Pairing an antibody with a charged face of a TUDOR domain protein

A surface crowded with acids and lysines poses an awkward chemical problem. Water already solvates these groups well, so a binder has to repay each one it covers with a suitable partner, and there is little hydrophobic surface to help. Such was the site, mostly strands and loops, on the hypervirulence associated protein TUDOR domain-containing protein from Basidiomycota.

Target sequence: MPTDPQDLQKGDEVSWKWGAGHPKGEVKDVVEDKATITTKRGSEVTRDGSEEDPAVIVKTQNGSDGIKYAHELDGVNPSK

Starting antibody Fv: VH: QVQLQESGPGLVKPSQTLSLTCSFSGFSLNKKGRAIGWIRQPSGKGLEWLAYIHWNDNKNYNPSLKSRLTISKDTSKNQVSLKITSVTAADTAVYFCARVRDNIFRYWGQGTLVTVSS VL: DIQMTQSTSSLSASVGDRVTITCRASQRIGDYVAWYQQKPGKAVKLLIYYADLMHSGVPSRFSGSGSGTDYTLTISSLQQEDFATYFCQQSKTNTPTFGQGTKLEIK

Predicted starting complex, target first:
């Protein structure tokens, strides 16, 4: 099922395609504007989110931050 | 761009009702999770939250002021109103409105000064 | 009701300094902390939320940390435009509360 950005919220579990795998993470925020995170290596990663395709900040299973557009998510497990 | 602007009377006499309007642009309040909040700041003092109004018309009020506050919205005009009844000098402050999600004040107006003076 | 305490009301620093501003919650609030910047006569600006997330357009010299009850805002290399008052806020409850503010002044 496609992800509906209007239903994403902090605490949701999400997944995405990365190489041969499907990593998971917990949503930290959903940003309808420019969002930037700092990776564990110190690099800054930016996504220019919108109402239609927000930037989704996630905490990955290894505890690092990630950032994806909502359209890049292929699984959502709501927290409630 | 997200913008919010407060407007108010500038000067209000004690015991009157203070009416404030927040006009906003660059977003709609009709989206799940969105809210408008009011915050005030007396001169040289800290920030005090007053009220929220949410996209679904749910409202939250500062408990210490709840009996005097009324918040409402007009989504067709992109406006939110706050009324404070029975004002005193303690209500003299700069009043801000802000766009809120998850109890975080994400975008603020520039504020409007209201002075309560006889 | 959750009280937020900023024990330092003012701080003096020079351009280029590393500055840390602290905030303590009256109970555990997890990552539900936001930091705001206020300059005289200007709108309040969100800097950091959920303890360590940077708001859109905020310079990377700003960072946040902390958990439980103790939280910090750090400016890694102070710029002239960073002289302002900084407020923390708990975002855990629907009755948000602010710290008293810390004014950062030019030394």

All structures and effects described here were computed, and none was confirmed by experiment. Antibody residues are marked heavy or light and numbered sequentially along each chain, and the others belong to the target.

In the starting model, CDR-H1 faced target Q6, D7, E32 and E51, while CDR-H3 reached target L8 and the stretch from D29 to D33. The light chain covered target K10, K28, D29 and I57. Each mutant was made from the running best, initially this design, and compared with it.

For light D31Y, in CDR-L1, the predicted effect on binding was strongly unfavorable. The aspartate had formed a salt bridge with K10 in a target loop, a pairing that neutral tyrosine cannot reproduce. The mutant could not be placed reliably on the target, so the lost charge was only a plausible cause.

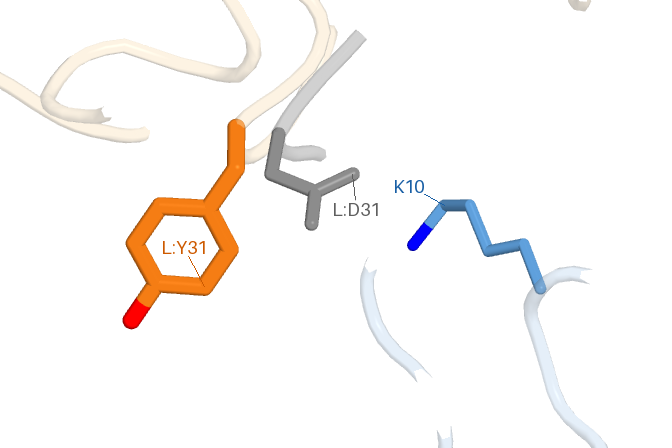
Light D31Y beside target K10, with the old side chain in gray, the new one in orange and target residues in blue. Only one of the repeated predictions is pictured each time, with dashes for its possible hydrogen bonds; the text goes by what most predictions agree on, which may be fewer bonds.

Incorporating light L53R, in CDR-L2, was expected to reduce affinity sharply. The leucine had rested against target K28 and I57, where a lysine's hydrocarbon stem and an isoleucine offer some nonpolar surface. No dependable binding geometry emerged for the mutant, but arginine may have spoiled that fit and brought positive charge too near the lysine.

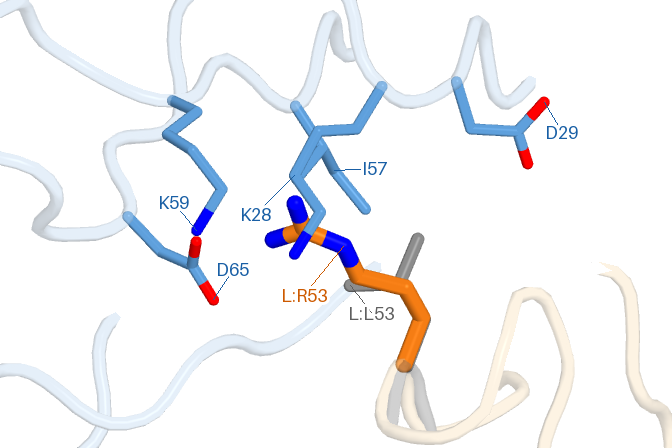
Light L53R, overlaid on the earlier pose, with target K28, D29, I57, K59 and D65.

The heavy G33H/D102N mutant was predicted to be a better binder than the running best, and replaced it. In CDR-H1, the glycine had made no lasting contact, whereas histidine lay against target Q6 and hydrogen-bonded to its backbone. In CDR-H3, asparagine removed a negative charge near target D29 and only grazed that residue. Nearby, heavy K32 gained a salt bridge to target D4 and heavy R101 gained contacts with Q6 and V30, while heavy K31 lost its bridge to E32. This comparison alone could not divide the credit between the mutations.

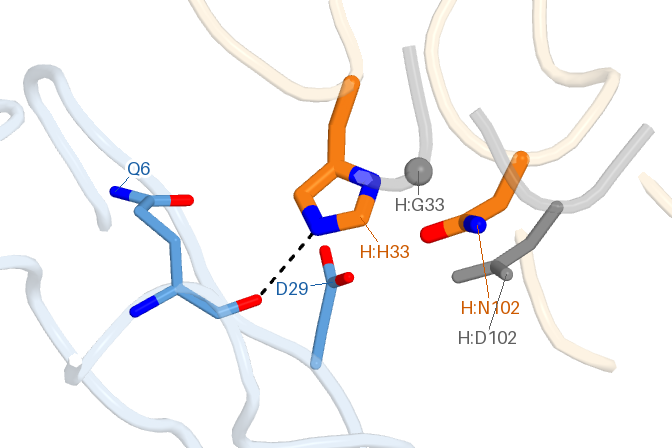
Heavy G33H/D102N with target Q6 and D29.

The complex bearing light Y49R/L53D was modelled as far looser than with the running best. Light Y49, a framework residue, had leaned on target D29 and hydrogen-bonded to it, while light L53 covered K28 and I57. The new charges looked complementary on paper, yet the mutant's position on the target was uncertain. Charge pairing perhaps could not replace close packing, though neither mutation could be blamed separately.

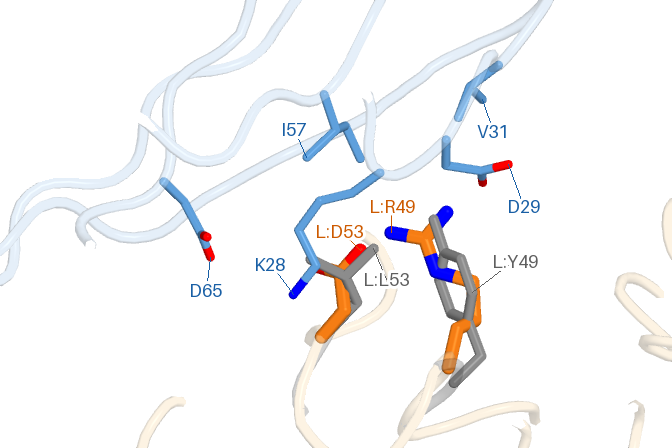
Light Y49R/L53D, overlaid on the earlier pose, with target K28, D29, V31, I57 and D65.

For heavy R101H/light Y49T, the computed effect on binding was very unfavorable. In CDR-H3, the arginine had hydrogen-bonded to target Q6 and lain along V30, which the shorter histidine scarcely reached. Threonine preserved the hydrogen bond to target D29 but lacked the tyrosine ring's packing. Heavy K32 also lost its bridge to target D4, and heavy H33 its bond to the Q6 backbone. Either shortened side chain might have been responsible.

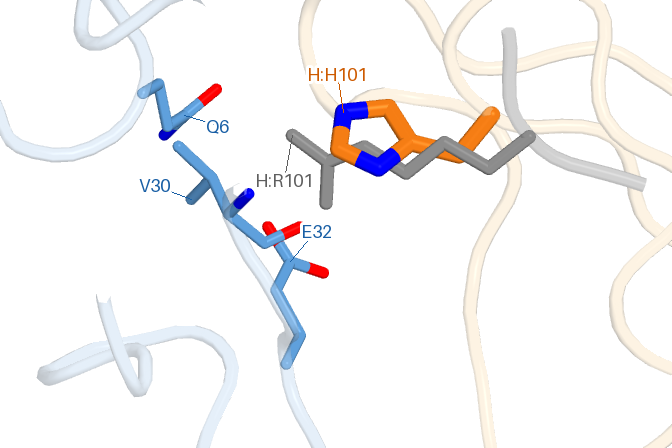
Heavy R101H with target Q6, V30 and E32.

Introducing heavy K31R, in CDR-H1, was predicted to boost affinity, and the mutation was carried forward. The lysine had touched target E51 and formed a salt bridge with it. Arginine instead bridged to E32, hydrogen-bonded to the E51 backbone and nestled against both Q6 and E51. Its broad guanidinium group can serve several partners at once, which probably suited this acidic corner. Heavy K32 meanwhile traded target D4 for contacts with Q6, and heavy R101 gave up its bond to Q6.

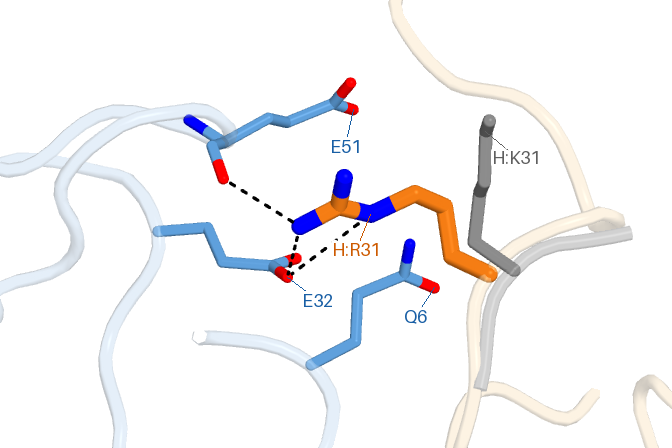
Heavy K31R with target Q6, E32 and E51, the earlier binder overlaid on the new pose.

The light T95S mutant was computed to be about as good a binder as the running best. Neither side chain at this CDR-L3 position held a contact with the target, so removing a methyl group presumably mattered little. Threonine stayed.

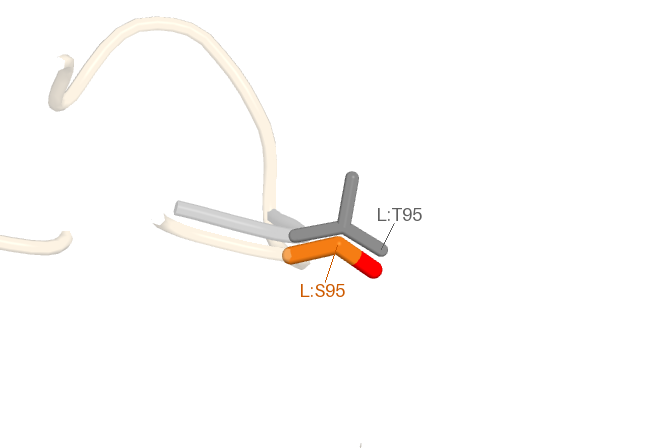
Light T95S, with no target residue near enough to show.

With heavy S28T, the modelled complex was about as tight as with the running best. Although it belonged to CDR-H1, this position did not engage the target as serine or as threonine, and the mutation was not kept.

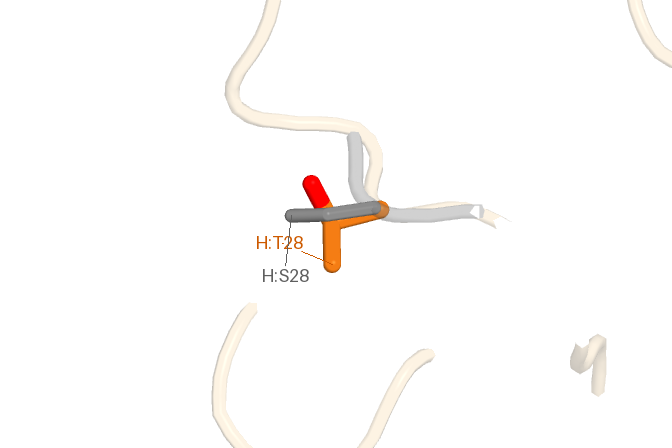
Heavy S28T, with no target residue in drawing range.

For heavy R106Y, in CDR-H3, the expected effect on binding was strongly unfavorable. A salt bridge to target D29 became a hydrogen bond, while heavy H33 lost its packing against Q9 and heavy R101 against V30. A neutral hydroxyl was apparently a poor substitute for a positive charge beside this carboxylate.

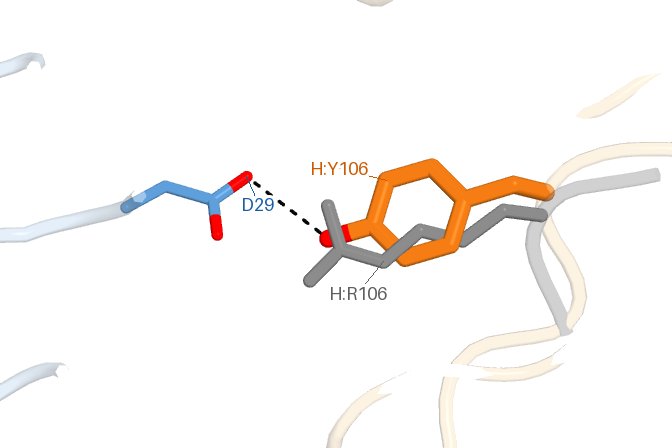
Heavy R106Y with target D29.

Incorporating heavy N102D was predicted to raise affinity, making this the running best. The asparagine had by now only brushed target K10. Restoring the starting aspartate put a negative charge near target D29 again, and light S56 lost its hydrogen bond to the K34 backbone, so the contacts did not explain the gain. The result did suggest that heavy G33H had driven the earlier double mutant's improvement, although the background had since changed.

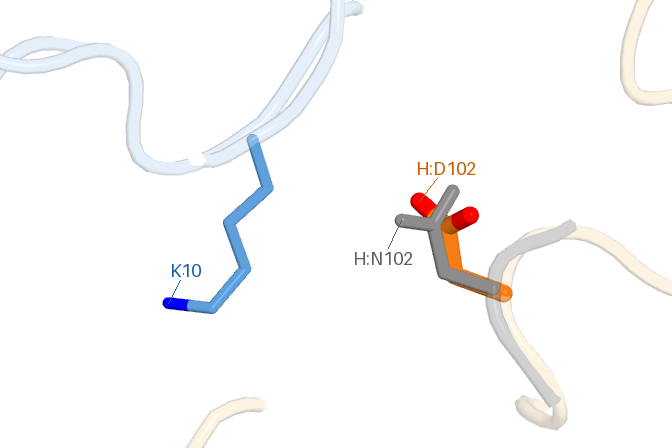
Heavy N102D with target K10.

The heavy R106A mutant was modelled as a much worse binder than the running best. Alanine gave up the salt bridge to target D29 and made no stable contact of its own. Heavy R101 took up a bridge to D29 but released the L8 backbone, and CDR-H1 lost contacts with target Q6 and Q9. Together with the tyrosine mutant, this implied that heavy R106 both countered the acid and helped hold its neighbors in place.

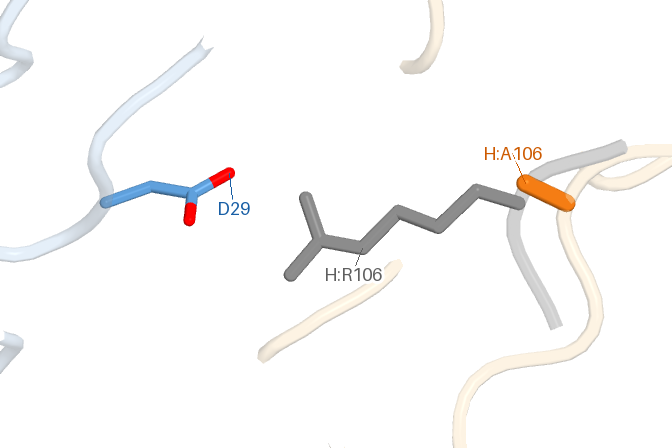
Heavy R106A with target D29.

The complex bearing light V33L was predicted to differ little in strength from that of the running best. Neither hydrophobic side chain at this CDR-L1 position made a persistent target contact, and valine was retained.

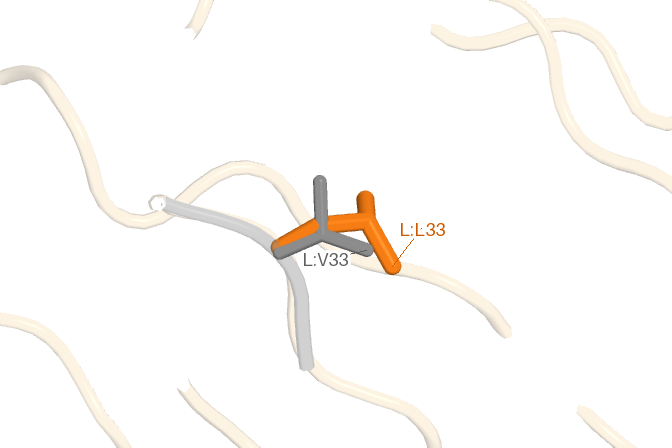
Light V33L, with no target residue close enough to appear.

For light S56W, in CDR-L2, the computed effect on binding was essentially null. Serine and tryptophan both lay against target K34, and the much larger ring found no additional partner. Extra bulk seemed tolerated but unrewarded, so serine remained.

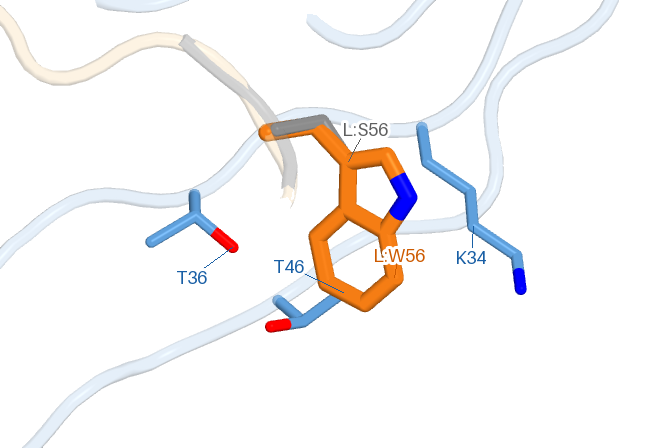
Light S56W with target K34, T36 and T46.

Introducing heavy R31K was expected to reduce affinity. Lysine still touched target Q6 but lost the salt bridge to E32, along with the packing and backbone hydrogen bond at E51. Since both residues are positive, the preference for arginine probably came from its reach and hydrogen-bonding geometry.

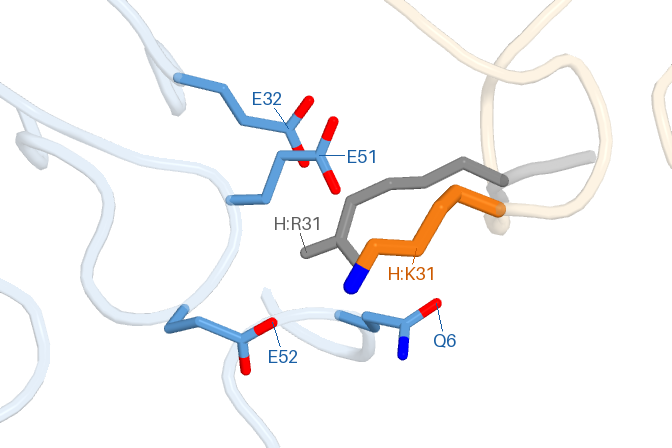
Heavy R31K with target Q6, E32, E51 and E52.

The light Y50K mutant was predicted to bind far worse than the running best. This CDR-L2 tyrosine had spread across target K10, K28 and D29, whereas lysine made only glancing contact with K28. The bridge from light D31 to target K10 also disappeared. The likely cost was exchanging a broad ring for a flexible positive side chain among target lysines.

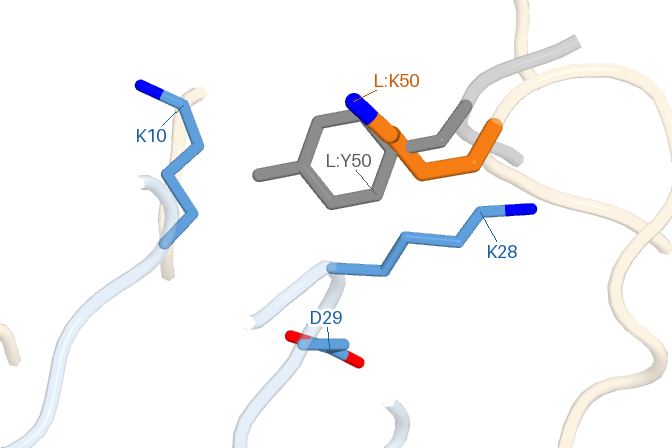
Light Y50K with target K10, K28 and D29.

The best design overall carried heavy K31R/G33H and was predicted to bind far better than the start, with a confidently modelled interface.

Final sequence: VH: QVQLQESGPGLVKPSQTLSLTCSFSGFSLNRKHRAIGWIRQPSGKGLEWLAYIHWNDNKNYNPSLKSRLTISKDTSKNQVSLKITSVTAADTAVYFCARVRDNIFRYWGQGTLVTVSS VL: DIQMTQSTSSLSASVGDRVTITCRASQRIGDYVAWYQQKPGKAVKLLIYYADLMHSGVPSRFSGSGSGTDYTLTISSLQQEDFATYFCQQSKTNTPTFGQGTKLEIK

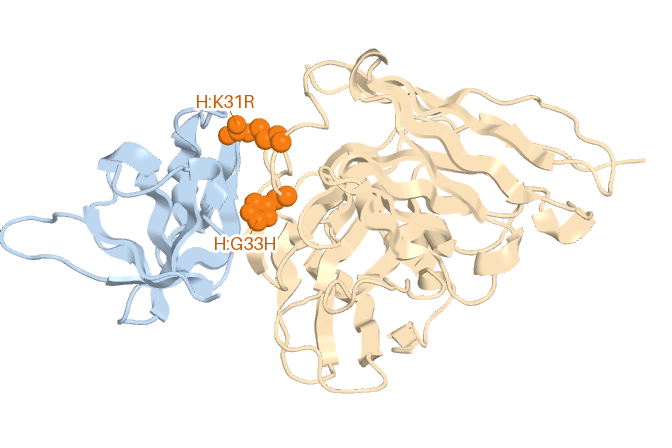
The whole final complex, with the target in pale blue, the binder in pale orange and the side chains of heavy K31R/G33H as orange spheres.

For this target, the predictions favored positive side chains facing the acids: heavy R31 at E32 and E51, in preference to lysine, and heavy R106 at D29. Histidine appeared to suit heavy position 33, beside target Q6 and Q9. Heavy K32, R34 and R101 also lined the interface, though none was varied alone. Aspartate was preferred to asparagine at heavy position 102, for no evident structural reason.

On the light chain, the predictions favored an acid at position 31 for target K10, an aromatic ring at position 50 across K10, K28 and D29, and leucine at position 53 against K28 and I57. Light Y49 seemed worth keeping, on the evidence of double mutants only. They argued against trading these packing residues for charged ones or neutralizing light D31 or heavy R106, and they offered no reward for bulk at light S56 or for conservative swaps away from the interface.